Biochemist: The target is the DNA-binding transcriptional activator DevR/DosR from Mycobacterium tuberculosis: MVKVFLVDDHEVVRRGLVDLLGADPELDVVGEAGSVAEAMARVPAARPDVAVLDVRLPDGNGIELCRDLLSRMPDLRCLILTSYTSDEAMLDAILAGASGYVVKDIKGMELARAVKDVGAGRSLLDNRAAAALMAKLRGAAEKQDPLSGLTDQERTLLGLLSEGLTNKQIADRMFLAEKTVKNYVSRLLAKLGMERRTQAAVFATELKRSRPPGDGP

The starting minibinder is: SKEEKFRAIERKLKTLQVANRKLERLERHARETGSRAAKRKARGARIGYERLSARYHRQIRRLYEEIKRQ

A model of the two together, with the target as the first chain:
Amino acid sequence: MVKVFLVDDHEVVRRGLVDLLGADPELDVVGEAGSVAEAMARVPAARPDVAVLDVRLPDGNGIELCRDLLSRMPDLRCLILTSYTSDEAMLDAILAGASGYVVKDIKGMELARAVKDVGAGRSLLDNRAAAALMAKLRGAAEKQDPLSGLTDQERTLLGLLSEGLTNKQIADRMFLAEKTVKNYVSRLLAKLGMERRTQAAVFATELKRSRPPGDGP
Amino acid sequence: SKEEKFRAIERKLKTLQVANRKLERLERHARETGSRAAKRKARGARIGYERLSARYHRQIRRLYEEIKRQ
Repeated sequence: MVKVFLVDDHEVVRRGLVDLLGADPELDVVGEAGSVAEAMARVPAARPDVAVLDVRLPDGNGIELCRDLLSRMPDLRCLILTSYTSDEAMLDAILAGASGYVVKDIKGMELARAVKDVGAGRSLLDNRAAAALMAKLRGAAEKQDPLSGLTDQERTLLGLLSEGLTNKQIADRMFLAEKTVKNYVSRLLAKLGMERRTQAAVFATELKRSRPPGDGP
Repeated sequence: SKEEKFRAIERKLKTLQVANRKLERLERHARETGSRAAKRKARGARIGYERLSARYHRQIRRLYEEIKRQ
């Protein structure tokens, strides 16, 4: 018998989930809450084996609730319910210590099975999944960071181009031969997919205007 | 830098994966033999892994929040 506590702010959905889980002879719904505050007050007293937590709650985030509950009740297992999956939310759930992360439109028998699996000590999430999600998020961040993939030297060079410096002036600043700078500029342009030095200079100038002061070199 | 923080996160996750594989081997050995000594060793290893995992997950979360703010 797995003791279950349900946290969901949508009253009709919560009623349906309570009825669904309560009909399973291996599950015992020992409480419910509609908010973070109510859950924090009631879950410790109910001492469930599994807390089923909606991500969106009126006074907070179900993933943060998971973290807070587990800090107080290290033997508790949490299953996160969400209307949408995202790589970042799933990573946040894993790092908060959640044992599962499922979409709300899951069929009722599949939800009950997930709850029973988590109650038996099975984790539906693991560090291999976290590593895969992190690699995916890093790749996405690199695509959105226009300077991703540039070395520190290449960033320095790009910055000097935006200042309008000649190759000779850049060479003096970087303590390099002018011919070396010319080669580095050529390689930088190729890396950025640009044909002309003025394109790189304009690009770098626009980045400076769009970034807050003090974001580093 | 963002790159240093991503690398630190990845190293921590790799360490947890290695630790988890070692734990799984110990738990499997205990199940297969039924040995009281093997069960005791696996139980201790489980506790240690859970403490390490909780600590690393907090550190990873902190690092990732810093990355998102940059």

Structural biologist: Every structure and outcome here is a computed prediction, with nothing measured in a lab.

Biochemist: Is the binder worse after histidine 57 to methionine, arginine 61 to leucine, tyrosine 64 to leucine and lysine 68 to alanine?

Structural biologist: Yes, predicted binding is worse. Its second helix becomes more hydrophobic, but neither this design nor its parent, the starting sequence, is placed reliably on the target.

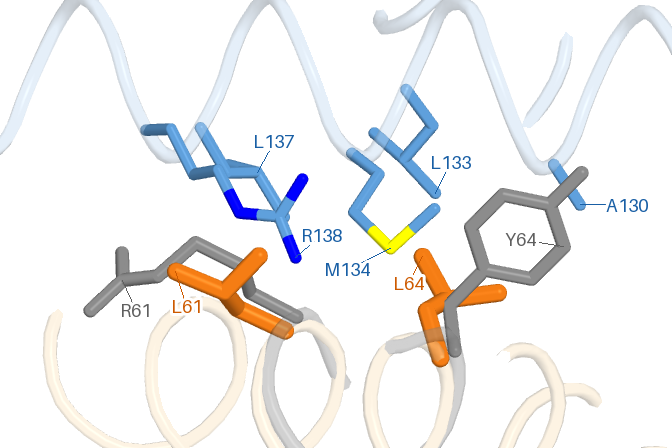
Tyrosine 64 and arginine 61 to leucine, overlaid with old side chains gray and new ones orange, near target Leu133, Met134 and Leu137 in blue. Dashes in these pictures mark polar contacts in a single prediction; the text goes by what most predictions agree on, which may be fewer bonds.

Biochemist: True or false: glutamate 10 to aspartate, leucine 13 to glutamine, tyrosine 49 to arginine and tyrosine 64 to valine would outperform the parent.

Structural biologist: False, they are expected to underperform. Two aromatic rings and a leucine disappear, with no dependable structure to show which matters.

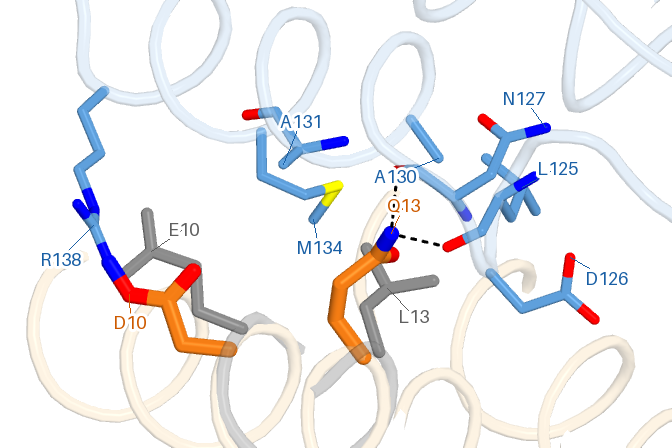
Leucine 13 to glutamine and glutamate 10 to aspartate, with target Asn127, Met134 and Arg138.

Biochemist: With tyrosine 64 to phenylalanine, glutamate 65 to arginine and lysine 68 to alanine, is binding tightened or loosened?

Structural biologist: Loosened, in the prediction. The placement remains too uncertain to say why.

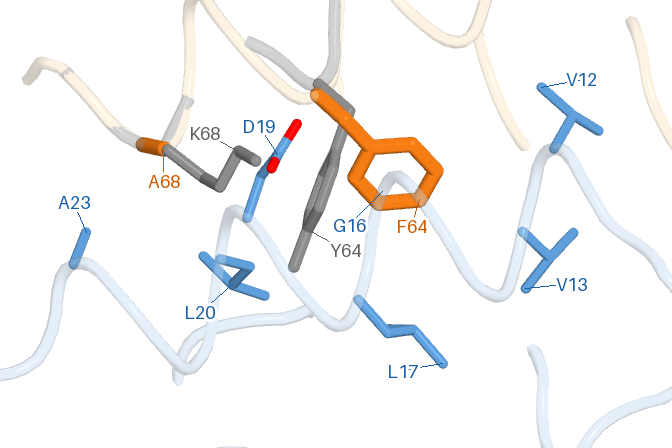
Tyrosine 64 to phenylalanine and lysine 68 to alanine, with target Val13, Leu17 and Leu20.

Biochemist: Does glutamate 3 to tryptophan improve binding, or is it a liability?

Structural biologist: It's a predicted liability. A bulky ring replaces an acid on the binder's first helix, with no trustworthy contacts for either.

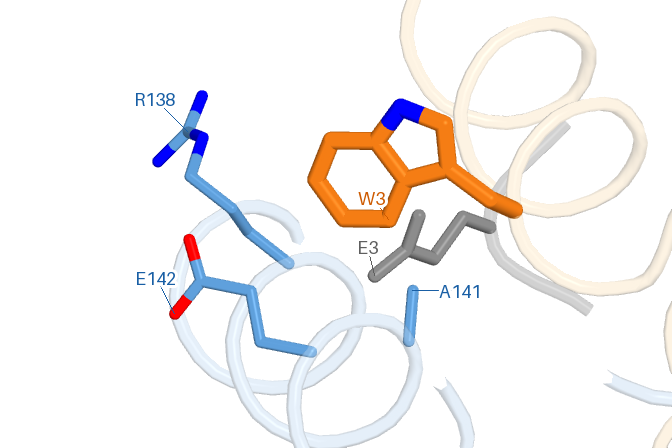
Glutamate 3 to tryptophan, with target Arg138, Ala141 and Glu142.

Biochemist: Is binding worse after isoleucine 9 to lysine, glutamine 17 to aspartate and lysine 68 to tyrosine?

Structural biologist: Yes, as modelled. The first helix gains two charged side chains, but the docking stays unresolved.

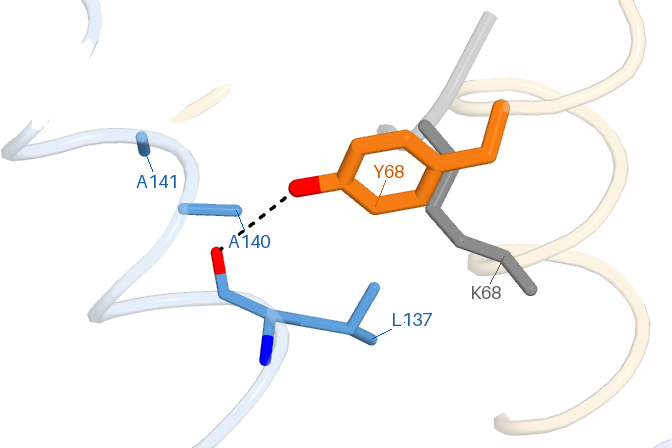
Lysine 68 to tyrosine, with target Leu137, Ala140 and Ala141.

Biochemist: True or false: lysine 2 to leucine, serine 53 to histidine and glutamate 65 to arginine would beat the parent.

Structural biologist: False, the prediction is roughly a tie. No convincing binding mode emerges, and the parent stays.

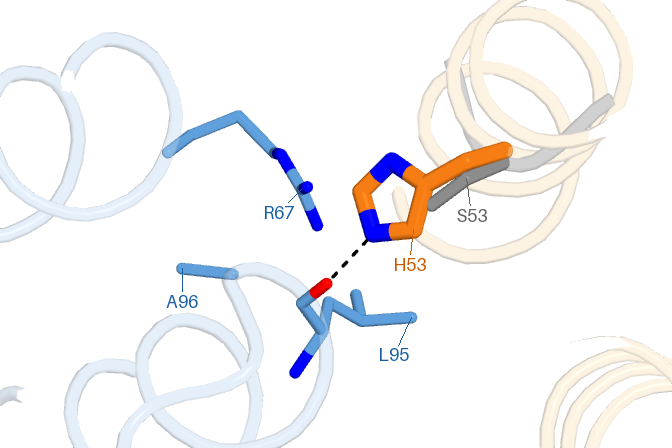
Serine 53 to histidine, with target Arg67, Leu95 and Ala96.

Biochemist: Do histidine 57 to phenylalanine, arginine 61 to alanine, tyrosine 64 to phenylalanine and lysine 68 to leucine tighten or loosen binding?

Structural biologist: They loosen predicted binding. This set of hydrophobic substitutions also leaves the binder's position unsettled.

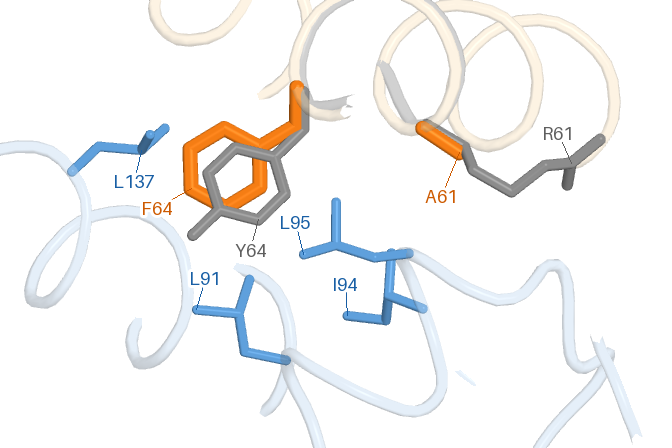
Tyrosine 64 to phenylalanine and arginine 61 to alanine, with target Leu91, Ile94 and Leu137.

Biochemist: Are lysine 2 to leucine, asparagine 20 to glutamate and serine 53 to histidine an improvement or a liability?

Structural biologist: Probably a liability, as computed. There is no reliable interface to interpret.

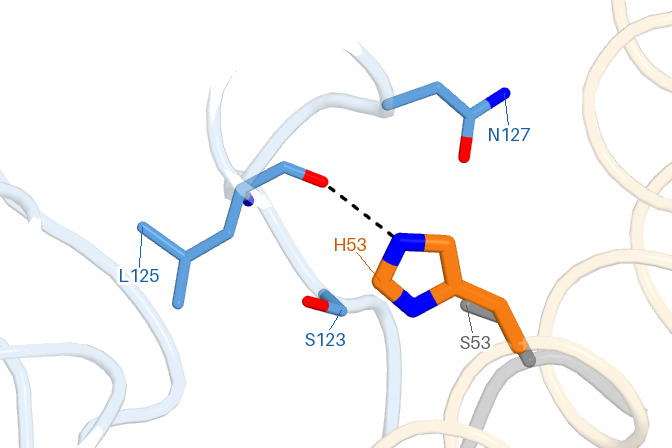
Serine 53 to histidine, with target Ser123, Leu125 and Asn127.

Biochemist: Is the binder worse after asparagine 20 to glutamate, serine 53 to histidine, tyrosine 64 to phenylalanine and glutamate 65 to arginine?

Structural biologist: No, it is predicted to bind better and becomes the parent. A credible interface appears: binder Phe64 rests against the target's hydrophobic Leu91, Leu133, Met134 and Leu137, while binder His53 hydrogen-bonds to target Asn127. The new Glu20 and Arg65 only graze target Asn127 and Leu95, respectively. Each substitution also occurs in designs that bring no gain, so the combination seems to matter.

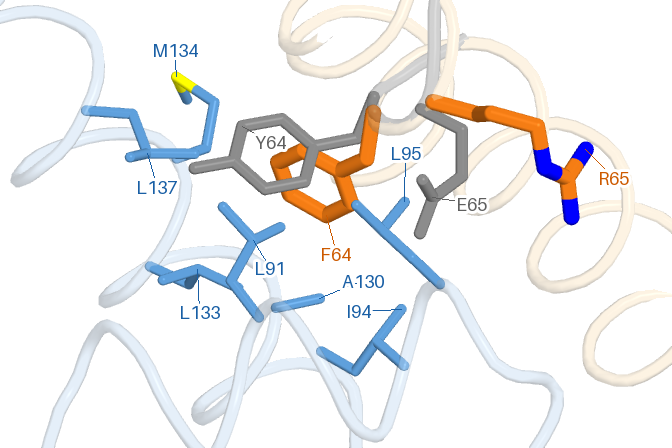
Tyrosine 64 to phenylalanine and glutamate 65 to arginine, with target Leu95, Leu133, Met134 and Leu137.

Biochemist: True or false: histidine 57 to leucine, arginine 61 to alanine and phenylalanine 64 to tyrosine would outperform this parent.

Structural biologist: False, predicted binding weakens and the placement becomes uncertain again. In the parent, His57 hydrogen-bonds to target Asn127 and Arg61 leans on target Ile94. Leucine cannot make that bond, alanine has little reach, and tyrosine's hydroxyl may suit the hydrophobic patch poorly. Any of these could contribute.

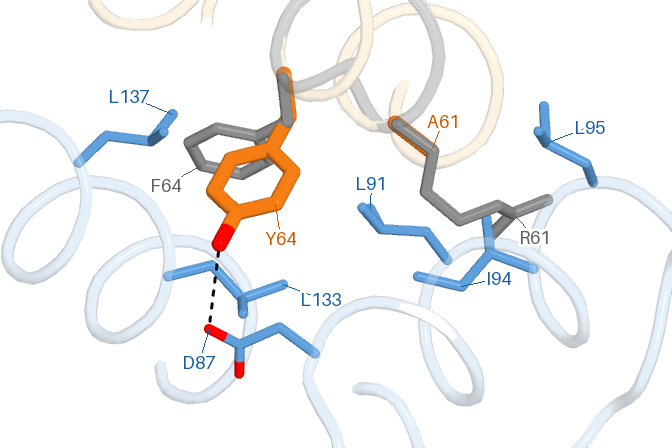
Phenylalanine 64 to tyrosine and arginine 61 to alanine, with target Leu91, Ile94 and Leu133.

Biochemist: With histidine 57 to methionine, arginine 61 to leucine and lysine 68 to alanine, is binding tightened or loosened?

Structural biologist: Tightened, by the look of the prediction, and all three carry forward. Binder Met57 trades the hydrogen bond to target Asn127 for packing against Ser123, Leu125 and Ala130. Leu61 keeps the binder's contact with target Ile94, and Ala68 keeps its contact with target Leu95 while giving up a salt bridge to Asp92. Binder Glu20 now hydrogen-bonds to target Asn127.

Nonpolar side chains plausibly suit this largely nonpolar surface. Yet the first design contains these same substitutions, so their value apparently depends on the surrounding sequence.

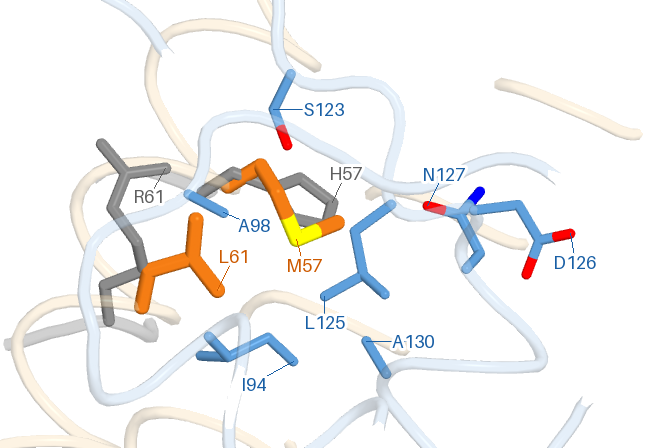
Histidine 57 to methionine and arginine 61 to leucine, with target Ile94, Ser123, Leu125 and Ala130.

Biochemist: Do alanine 37 to glutamate, methionine 57 to leucine and leucine 61 to alanine help, or are they a liability?

Structural biologist: A large predicted liability, leaving no clear docking. Binder Ala37 has no consistent target contact, so suspicion falls on the other two. Branched leucine may fit poorly where flexible methionine lies, and alanine may fall short of target Ile94.

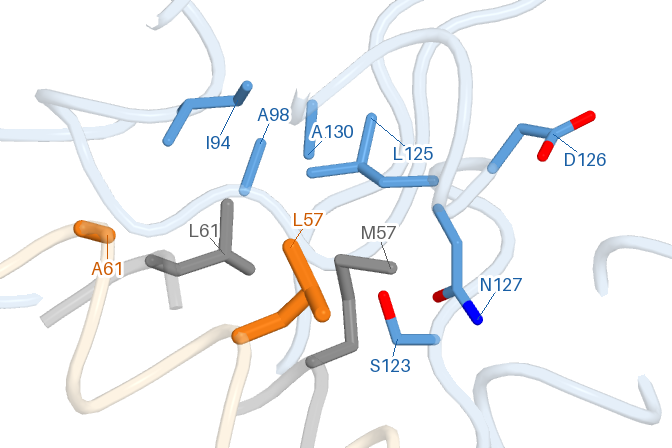
Methionine 57 to leucine and leucine 61 to alanine, with target Ile94, Leu125 and Ala130.

Biochemist: Is binding worse after lysine 2 to leucine, threonine 15 to isoleucine, lysine 22 to arginine and leucine 61 to phenylalanine?

Structural biologist: Yes, it is computed to be worse. Binder positions 15 and 22 make no lasting target contacts. Its Phe61 reaches target Leu125 as well as Ile94, but its His53 and Met57 lose their contacts with Leu125, and its Leu16 leaves target Asn127. The ring may displace its neighbours, outweighing gains such as a salt bridge from binder Glu3 to target Lys191.

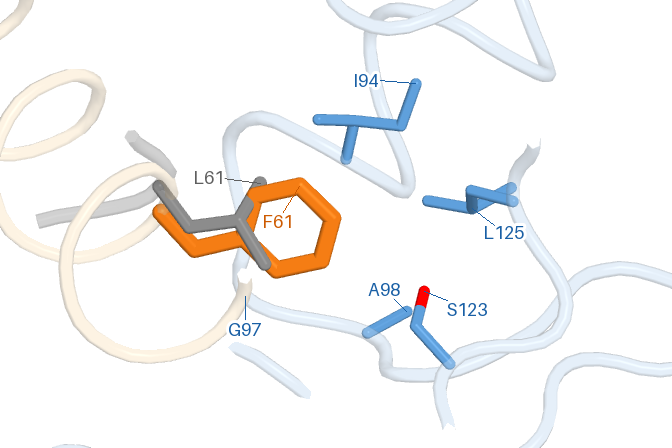
Leucine 61 to phenylalanine, with target Ile94 and Leu125.

Biochemist: True or false: glutamate 20 to glutamine, leucine 61 to isoleucine and alanine 68 to lysine would outperform the parent.

Structural biologist: False, they are predicted to underperform. The three positions keep their respective target partners, Asn127, Ile94 and Leu95, and the binder even adds backbone hydrogen bonds to target Ser148. The contacts don't explain this loss.

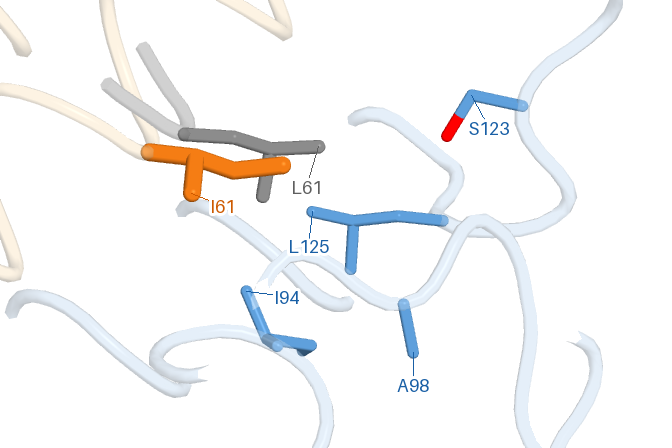
Leucine 61 to isoleucine, with target Ile94, Ala98 and Leu125.

Biochemist: Do glutamate 20 to histidine, histidine 53 to methionine, phenylalanine 64 to isoleucine and arginine 65 to lysine tighten or loosen binding?

Structural biologist: They loosen it greatly in the prediction, and the interface is no longer well defined. Methionine cannot reproduce binder His53's hydrogen bonds to target Asn127 and the Leu125 backbone. Isoleucine also offers less surface than phenylalanine to target Leu133, Met134 and Leu137. Both are plausible causes, though neither is isolated.

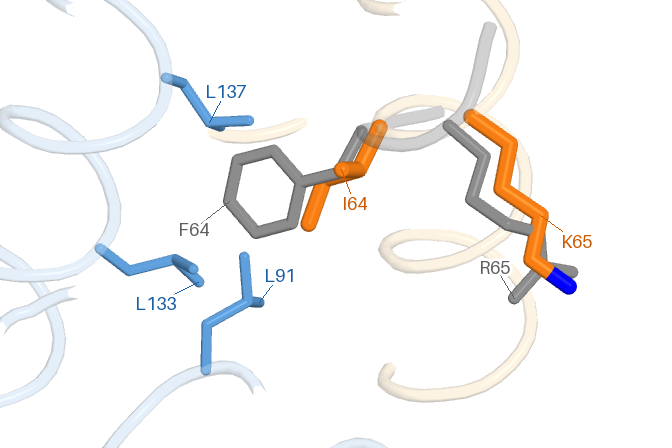
Phenylalanine 64 to isoleucine and arginine 65 to lysine, with target Leu91, Leu133 and Leu137.

Biochemist: Does isoleucine 9 to tryptophan improve binding, or is it a liability?

Structural biologist: Probably a liability, as modelled. Binder Ile9 touches target Met134, and tryptophan adds Leu133 and Leu137. However, binder Phe64 shifts from target Met134 toward Leu91 and Leu95, while binder Arg65 and Ala68 lose Leu95. The two aromatic side chains may be competing for one patch.

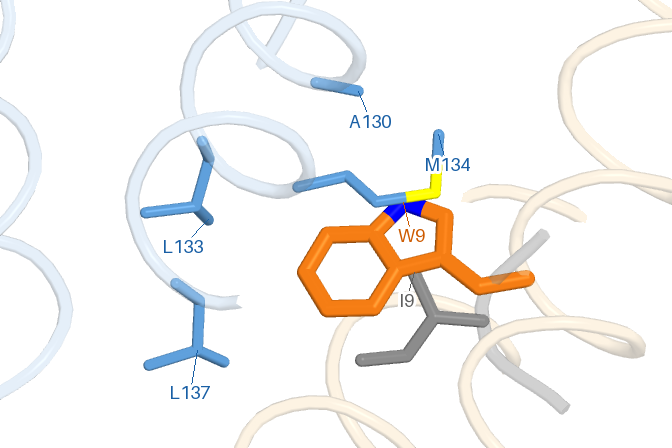
Isoleucine 9 to tryptophan, with target Leu133, Met134 and Leu137.

Biochemist: Is the binder worse after lysine 2 to leucine alone?

Structural biologist: No, predicted binding is slightly better, making this the parent. The lysine brushes target Ala141 and Gln144, and the leucine brushes Ala141 and Ser148. Such faint contacts offer no clear explanation.

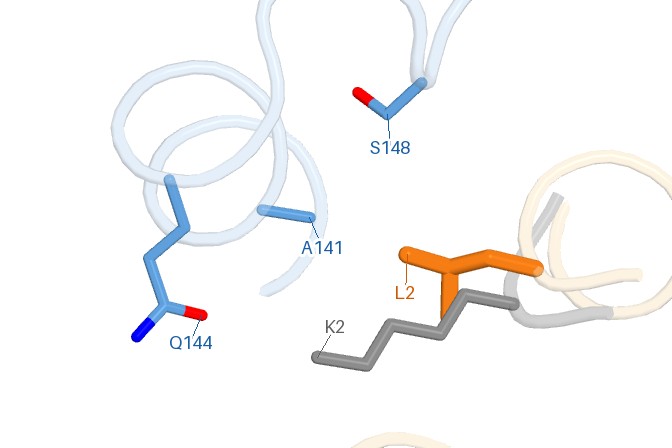
Lysine 2 to leucine, with target Ala141, Gln144 and Ser148.

Biochemist: True or false: glutamate 3 to asparagine, phenylalanine 6 to tryptophan and methionine 57 to histidine would beat that parent.

Structural biologist: False, expected binding is far worse, with no dependable placement. Neutral asparagine cannot keep binder Glu3's salt bridge to target Arg138. Tryptophan may be too large where binder Phe6 nestles against target Met134, Leu137, Arg138 and Ala141, and histidine makes the packing site at binder position 57 more polar. Their effects can't be separated.

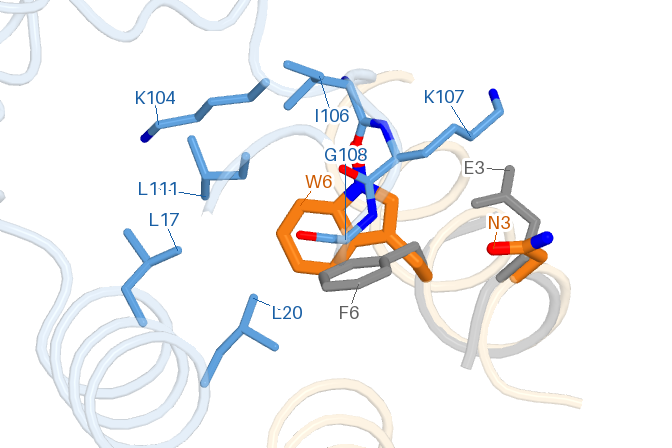
Phenylalanine 6 to tryptophan and glutamate 3 to asparagine, with target Leu17, Leu20 and Ile106.

Biochemist: With glutamate 20 to alanine, phenylalanine 64 to methionine and arginine 65 to phenylalanine, is binding tightened or loosened?

Structural biologist: Much loosened, according to the prediction. Binder positions 64 and 65 keep their packing partners, but its Ala20 loses the hydrogen bond to target Asn127. Binder His53 also loses its bond to the target's Leu125 backbone, and binder Glu10 its salt bridge to target Arg138. Meanwhile, binder Arg7 and Arg58 approach the like charges of target Arg138 and Arg77. This suggests that packing alone cannot make up for disrupted polar contacts.

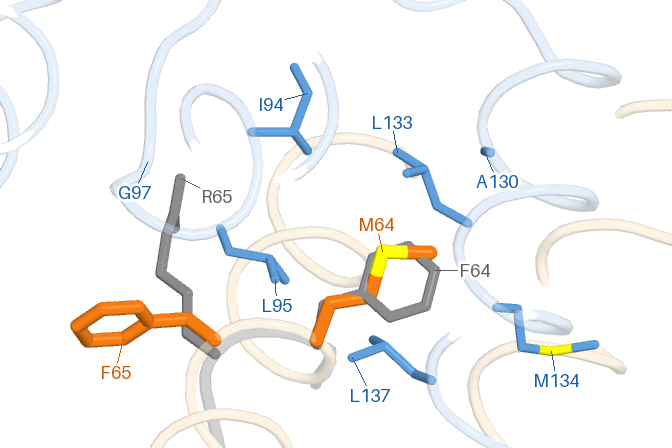
Phenylalanine 64 to methionine and arginine 65 to phenylalanine, with target Leu95, Leu133, Met134 and Leu137.

Biochemist: Which design is best overall?

Structural biologist: The current parent, which carries the new Leu2, Glu20, His53, Met57, Leu61, Phe64, Arg65 and Ala68. It is predicted to bind far better than the start, with moderate confidence in its interface: SLEEKFRAIERKLKTLQVAERKLERLERHARETGSRAAKRKARGARIGYERLHARYMRQILRLFREIARQ

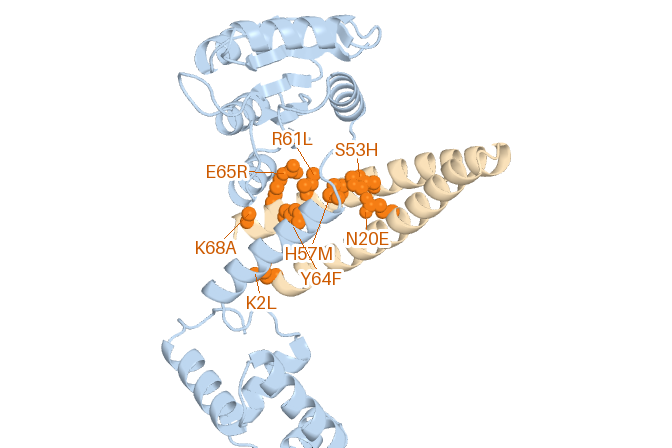
The final complex, with the target pale blue, the binder pale orange and the substituted side chains as orange spheres.

Biochemist: So what does this target want from a binder?

Structural biologist: The predictions favor a hydrophobic face spanning both binder helices. The binder's Phe6 and Phe64 share target Met134 and Leu137, supported by its Ile9 and Leu13. Flexible methionine at 57 covers target Leu125, leucine at 61 meets target Ile94, and binder Arg65 and Ala68 lie against target Leu95.

They also favor two polar anchors. Binder Glu20, Tyr49 and His53 hydrogen-bond to target Asn127, with the histidine also holding the target's Leu125 backbone. Acidic side chains at binder positions 3 and 10 pair with target Arg138.

They disfavor designs that remove those anchors, put larger rings at binder positions 6, 61 or probably 9, shrink 61 to alanine, or replace Met57 or Phe64. Most of those substitutions come in groups, so the overall pattern is better supported than the verdict on any single residue.